# Mutating a minibinder against an Aureimonas ureilytica protein

The target was the DUF3572 domain-containing protein from Aureimonas ureilytica.

Target sequence: MRDRKTRSGKDAETIGIEALSFLASDQDLMQRFLDVTGIEADEVRTLVSHQSFFVGVLDFISAHEPTLMTFCGFAALQPDEVSNARRKLDAGW

Starting binder sequence: MSEEEKIIEEFKKKIARIAKKIMKSSKKEKGKEMLELLAWLFEELGEKLIDSIEGLSEKGKKELKKVVKEKYKKLLSLLN

Folding the sequences together gives this model.
């Protein structure tokens, strides 16, 4: 459906990038993400080229409702936009 | 103020807020590796987000990328 009349929301790829920016703005939050996932800080530069990495970022943020709400404020998103973005990124692996 | 100028000013405010939060983190005893990562991500992701903004001219994108790079250099100076 190329002929949609209006597109005002962020696409899934942009939402993933916003989510990583959100983590990167808070050292403690980023460390917690790395601890939970087992990712080393020096691996992140390579992982940003992989869509599955951003699915993991969105999963981490969504797992804790207060974090999700804070992210939504940070990125000017509704929570359903975040869940939709995660679904799209995961499907496009 | 034009619509493009409003977009630029809002993004500058967001960039400044993020950079300030990262600078406050540099006062903690976390490792230099983490701070280098945060600074690198700030610049890398900032440029990608600027490229995705609808309503910006190429000149407007270049202006914002310059601001991001200036903030990135400031963050790096905290690692010395």
């Amino acid at each position: 459906m190329r002929d949609r009349k209006t597109r005002s929301g962020k696409d899934a790829e942009t939402i993933g990038i916003e989510a990583l920016s959100f983590l990167a703005s808070d050292q403690d939050l980023m460390q917690r993400f790395l601890d939970v996932t087992g990712i080393e800080a020096d691996e992140v530069r390579t992982l940003v080229s992989h869509q599955s990495f951003f699915v993991g970022v969105l999963d981490f943020i969504s797992a804790h409702e207060p974090t999700l709400m804070t992210f939504c404020g940070f990125a000017a998103l509704q929570p359903d936009e975040v869940s939709n973005a995660r679904r799209k990124l995961d499907a496009g692996w | 103020m034009s619509e493009e100028e409003k977009i630029i000013e809002e993004f500058k405010k967001k960039i400044a807020r993020i950079a300030k939060k990262i600078m406050k983190s540099s006062k903690k005893e976390k490792g230099k590796e983490m701070l280098e990562l945060l600074a690198w991500l700030f610049e890398e992701l900032g440029e990608k987000l600027i490229d995705s903004i609808e309503g910006l001219s190429e000149k407007g994108k270049k202006e914002l990328k310059k601001v991001v790079k200036e903030k990135y250099k400031k963050l790096l100076s905290l690692l010395n």

All structures and binding effects described here came from computation, not from measurement.

## Design 1: I to E at position 18, L to F at position 45

In the binder's first helix, I18 lay against target S25 and F74; in its second, L45 touched target I17, L20 and S21. The predicted effect of mutating both was strongly unfavorable.

The binder shifted. E18 only grazed target S25, while F45 met target I17 and V48. Binder S52 gained a hydrogen bond to target E18, but binder K14 lost its salt bridge to that residue. Either the new charge or the bulkier ring may have disturbed the fit.

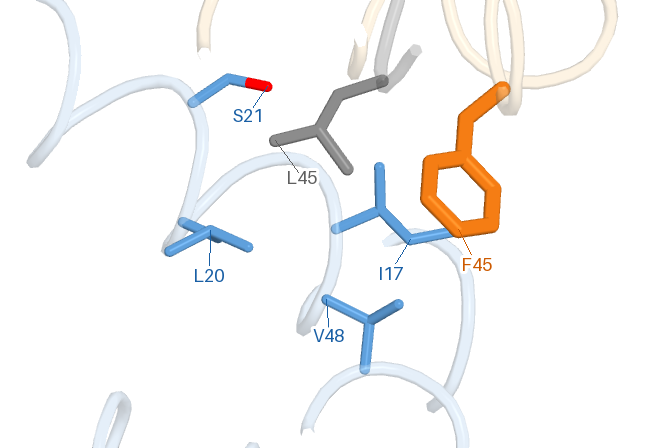
L to F at position 45 near target I17, L20, S21 and V48, with the old side chain gray, the new one orange and target residues blue. These views use one predicted model apiece and draw its polar contacts as dashes; the text goes by what most predictions agree on, which may be fewer bonds.

## Design 2: I to T at position 22, M to K at position 34

Binder I22 brushed target A24 and S25, while M34, in the second helix, rested on target Q27, M30 and Q31. The double mutant was expected to bind far less avidly than the starting design.

No reliable binding arrangement emerged. Both mutations removed hydrophobic surface, and a charge beside target M30 may have been costly, but neither was tested alone.

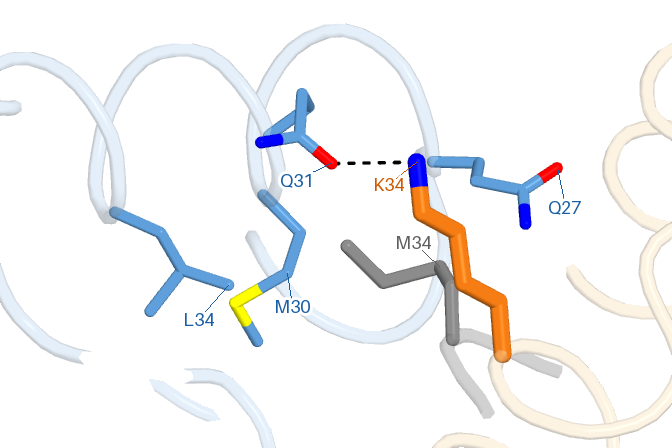
M to K at position 34, with target Q27, M30, Q31 and L34.

## Design 3: L to Y at position 38, E to R at position 54

Binder L38 sat against target A24, Q27 and M30, whereas the loop residue E54 had no lasting target contact. With both mutations, the modelled binder held the target much less firmly.

Its placement became uncertain. Crowding by tyrosine was a plausible cause, although the charge reversal could also have contributed.

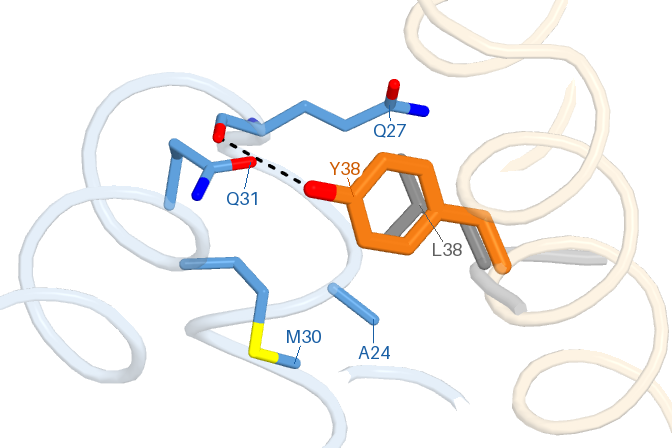
L to Y at position 38, with target A24, Q27, M30 and Q31.

## Design 4: L to F at position 38

The same leucine, beside target A24, Q27 and M30, was now mutated alone. In the prediction, phenylalanine appeared highly detrimental to binding.

Again the complex could not be modelled with confidence. Since phenylalanine preserved hydrophobicity, the likely problem was a rigid ring too large for the space.

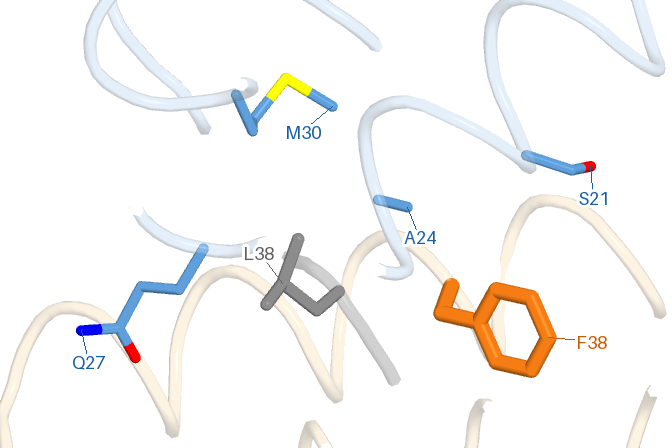
L to F at position 38, with target S21, A24, Q27 and M30.

## Design 5: I to R at position 18, L to K at position 49

Binder I18 contacted target S25 and F74, and L49, late in the second helix, contacted target I17 and E18. The model suggested that these mutations severely hindered recognition of the target.

No dependable complex was found. Lysine might have paired with target E18, but any such benefit was apparently outweighed by placing charges at two hydrophobic contacts.

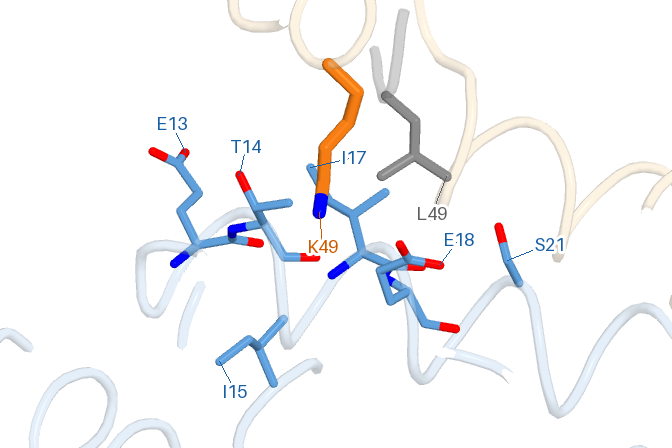
L to K at position 49, overlaid on the earlier design's pose, with target residues including T14, I17, E18 and S21.

## Design 6: I to Y at position 18, L to A at position 38

These mutations replaced binder I18, next to target S25 and F74, and L38, next to target A24, Q27 and M30. Their predicted effect on binding was roughly neutral, and the starting design was retained.

Y18 lay against target S21 and F74, while A38 scarcely reached target A24. Binder S25 gained a hydrogen bond to the backbone of target Q27 and binder M34 reached target L34, but binder K14 left target F74. Gains and losses may have cancelled; position 38 seemed to tolerate shrinking better than enlargement.

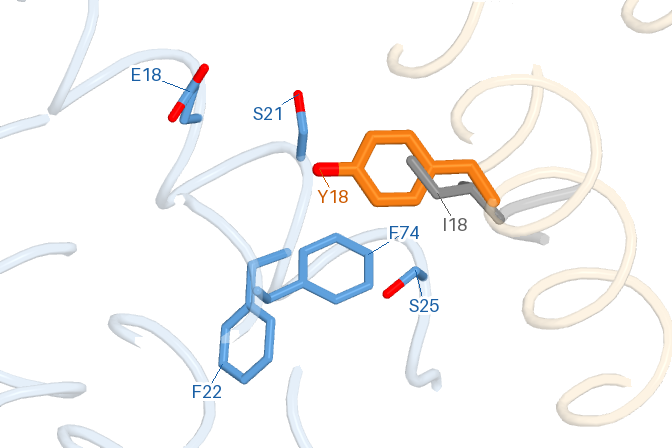
I to Y at position 18, with target E18, S21, F22, S25 and F74.

## Design 7: S to A at position 25, L to K at position 35

Binder S25, in the first helix, rested on target Q27, which L35 in the second only brushed. The mutant was predicted to bind less avidly than the starting design.

A25 kept the contact, whereas K35 made no persistent one. Losing the serine's hydrogen-bonding ability may have mattered, as may losing the leucine's support between the binder's helices.

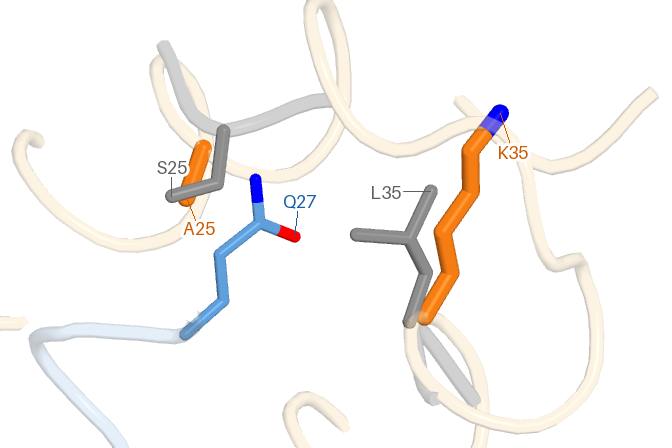
S to A at position 25 and L to K at position 35, with target Q27.

## Design 8: G to D at position 31

G31 lay in the loop between the binder's first two helices and made no consistent target contact. With aspartate there, the modelled binder held the target more firmly, and this became the best design so far.

D31 also stayed clear of the target, but nearby binder E29 now touched target Q27. The benefit was presumably indirect: replacing flexible glycine may have steadied the loop.

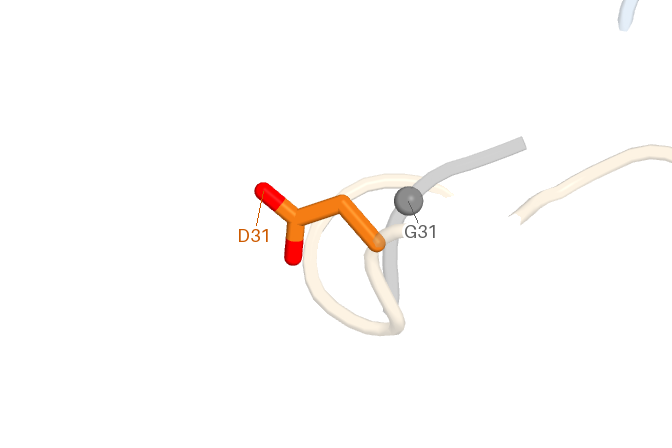
G to D at position 31, with no target residue close enough to be drawn.

## Design 9: L to Q at position 49

In the binder now carrying D31, L49 covered target I17 and E18. Glutamine appeared detrimental to predicted binding.

Q49 still touched target E18 and formed a hydrogen bond to target S21, but lost target I17. Binder K21 also parted from target S25. The new polar bond apparently did not repay the lost hydrophobic packing.

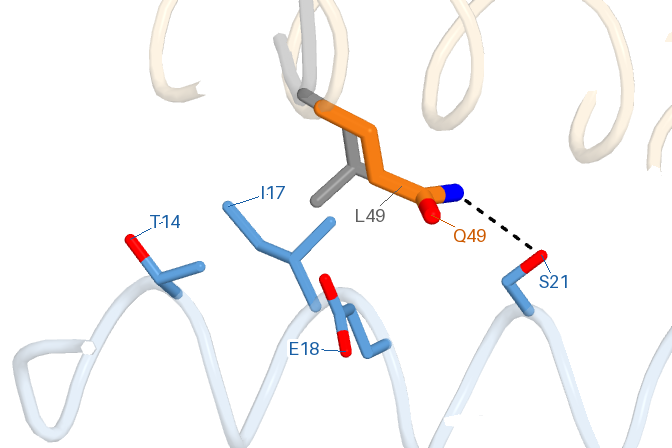
L to Q at position 49, with target T14, I17, E18 and S21.

## Design 10: L to K at position 45

Binder L45 nestled among target I17, L20 and S21. The model suggested that lysine greatly hindered recognition of the target.

The binder had no well-defined placement. Burying a charge against this largely hydrophobic patch probably cost too much.

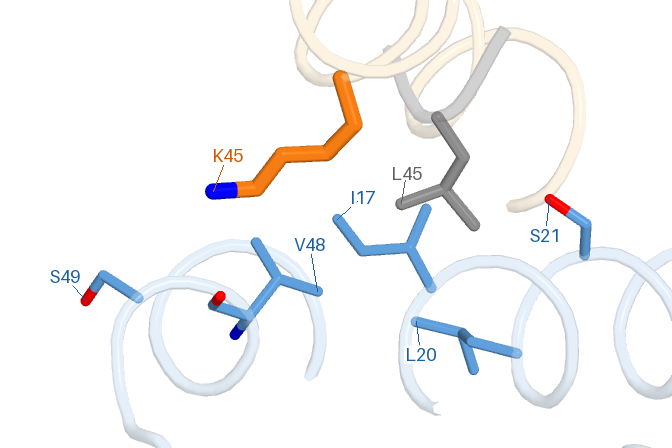
L to K at position 45, overlaid on the earlier design's pose, with target I17, L20, S21, V48 and S49.

## Design 11: K to Q at position 21

In the best design so far, K21 of the first helix leaned on target S25. The computed effect of glutamine on binding was essentially nil, and lysine was kept.

Q21 made the same contact, suggesting that a long, flexible polar side chain sufficed here without a charge.

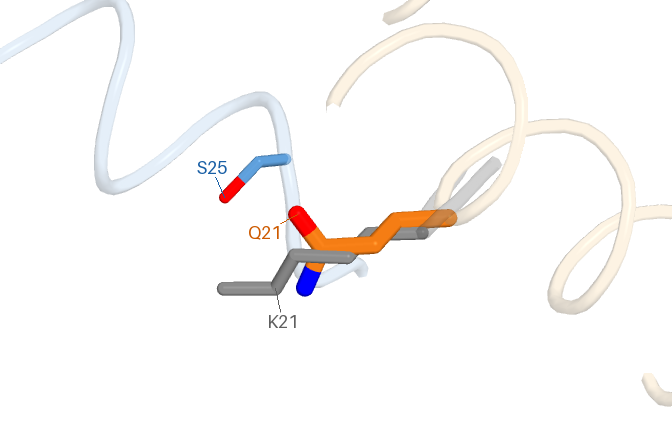
K to Q at position 21, with target S25.

## Design 12: K to T at position 21, S to H at position 25

Binder K21 touched target S25, while binder S25, one turn along, now only grazed target Q27. The mutant was expected to bind less avidly than the best design so far.

H25 made fuller contact with target Q27, but T21 hardly reached target S25. Threonine's short reach may have been responsible, though histidine could not be excluded.

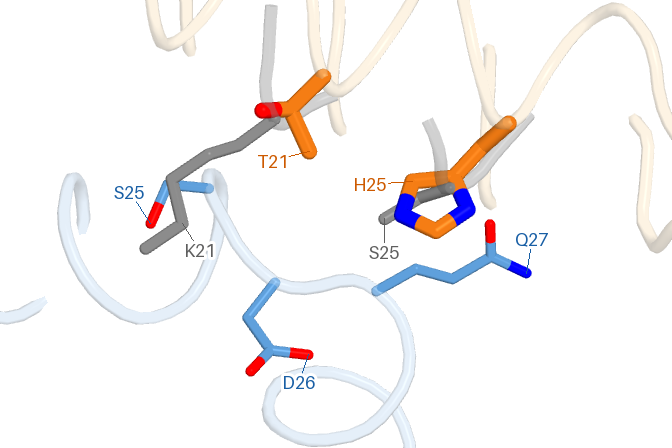
K to T at position 21 and S to H at position 25, with target S25, D26 and Q27.

## Design 13: L to D at position 49

This mutation again replaced the binder leucine covering target I17 and E18. With aspartate, the modelled binder held the target far less firmly.

No credible arrangement was obtained. Aspartate probably sacrificed hydrophobic packing, as glutamine had, while also repelling target E18.

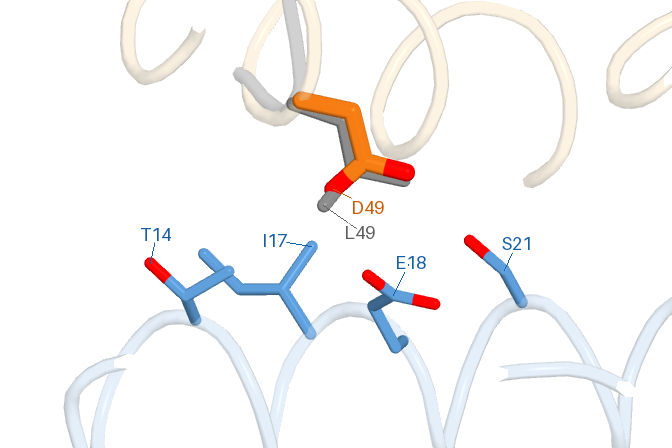
L to D at position 49, overlaid on the earlier design's pose, with target T14, I17, E18 and S21.

## Design 14: K to I at position 21

Isoleucine replaced the binder lysine resting on target S25. In the prediction, it appeared strongly detrimental to binding.

I21 made only glancing contact with that serine, and binder E29 lost target Q27. Like threonine, isoleucine is short and branched near the backbone, which may have suited this site poorly. The contacts alone did not explain so large a loss.

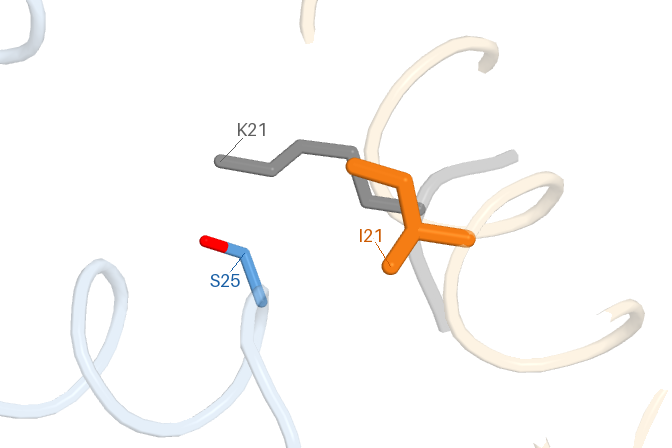
K to I at position 21, with target S25.

## Design 15: K to N at position 28, L to F at position 41

Binder K28 had no regular target contact, whereas L41, midway along the second helix, fitted against target A24 and V44. The model suggested that the pair severely hindered recognition.

The binder could not be placed reliably. A ring may have overfilled the central site, but the two mutations were not separated.

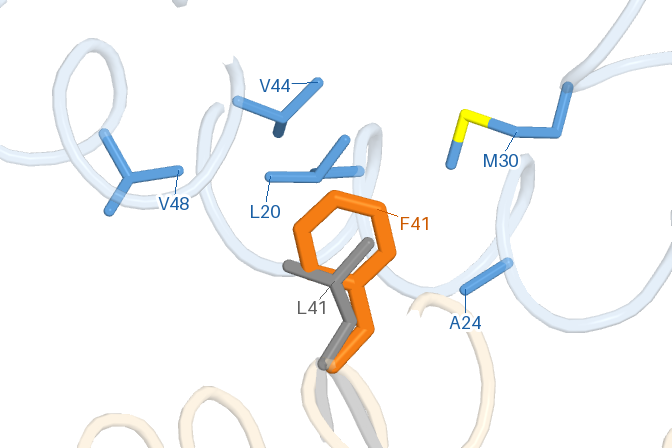
L to F at position 41, with target L20, A24, M30, V44 and V48.

## Design 16: S to E at position 25, L to Q at position 38

Binder S25 lightly touched target Q27, and L38 lay against target A24, Q27 and M30. The predicted effect was favorable, and both mutations joined D31 in the best design so far.

Both new residues contacted target Q27. E25 formed a hydrogen bond to its backbone, while Q38 bonded to Q27 and to the backbone of target A24. Binder K21 gained a salt bridge to target D26, although binder E29 left target Q27. This polar network probably outweighed repulsion between binder E25 and target D26. Neither mutation could be credited alone.

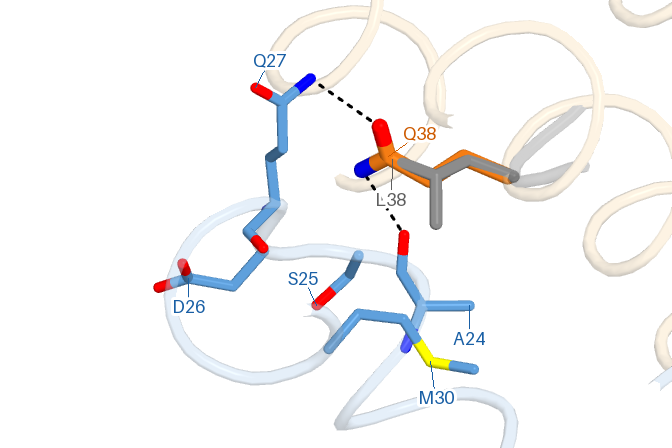
L to Q at position 38, with target A24, S25, D26, Q27 and M30.

## Design 17: E to L at position 25

The newly adopted binder E25 bonded to the backbone of target Q27 while sitting near the like-charged target D26. The leucine mutant was expected to bind far less avidly than the best design so far.

L25 still touched target Q27 but lost the hydrogen bond. That bond apparently mattered more than relief from repulsion.

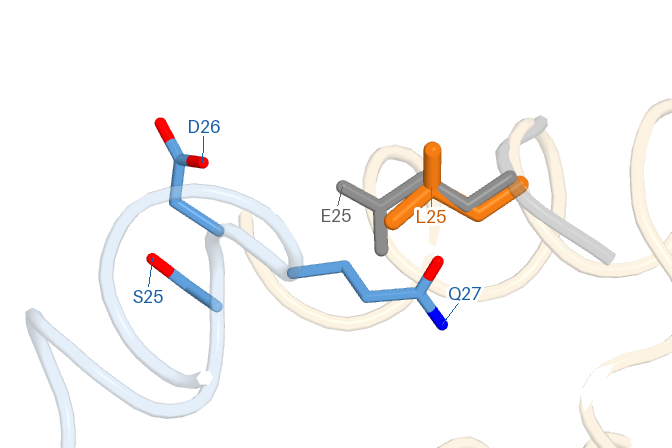
E to L at position 25, with target S25, D26 and Q27.

## Design 18: L to P at position 41

Binder L41 now contacted target L20, A24 and V44. With proline, the modelled binder held the target much less firmly.

No trustworthy complex emerged. Proline lacks a backbone amide hydrogen, so it probably disrupted the helix as well as removing leucine's packing.

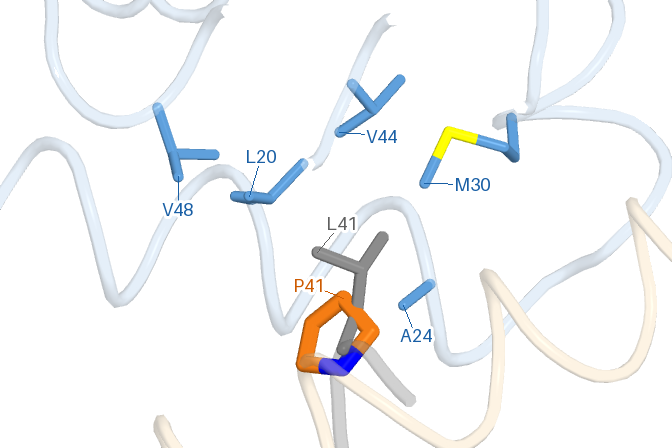
L to P at position 41, with target L20, A24, M30, V44 and V48.

## The final design and what the target wants

Design 16 was best overall, carrying S to E at position 25, G to D at position 31 and L to Q at position 38. It had a confidently modelled interface and was predicted to bind far better than the starting design.

Final binder sequence: MSEEEKIIEEFKKKIARIAKKIMKESKKEKDKEMLELQAWLFEELGEKLIDSIEGLSEKGKKELKKVVKEKYKKLLSLLN

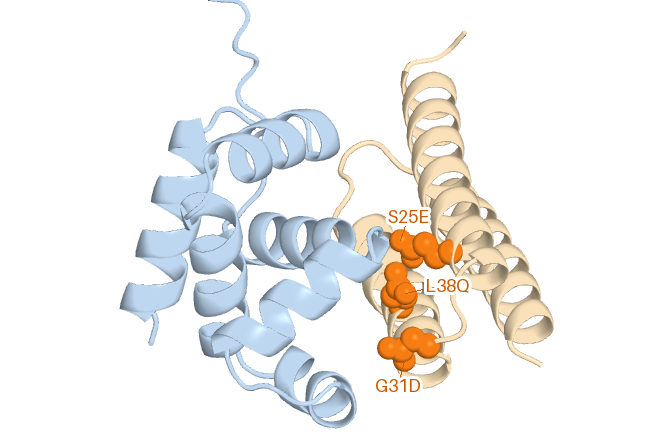
The whole final complex, with the target pale blue, the binder pale orange and side chains differing from the start as orange spheres.

The predictions favored a hydrophobic second helix, with binder L41, L45 and L49 covering target I17, L20, A24 and V44. Binder M34 lay on target M30 and I18 on target F74. Binder L37 and W40, against target V44 and V48 respectively, and K14, paired with target E18, also contributed contacts but were never mutated.

Around target A24 to Q27, the predictions favored polar partners: hydrogen-bonding E25 and Q38 together, and a long polar residue at binder position 21. Aspartate was preferred to glycine at loop position 31. They disfavored aromatic rings at binder position 38, proline at 41, charge at 45, polar residues at 49, short branched residues at 21 and leucine in place of E25. Rings at 41 and 45 and charges at 18 and 34 also fared poorly, though only in double mutants.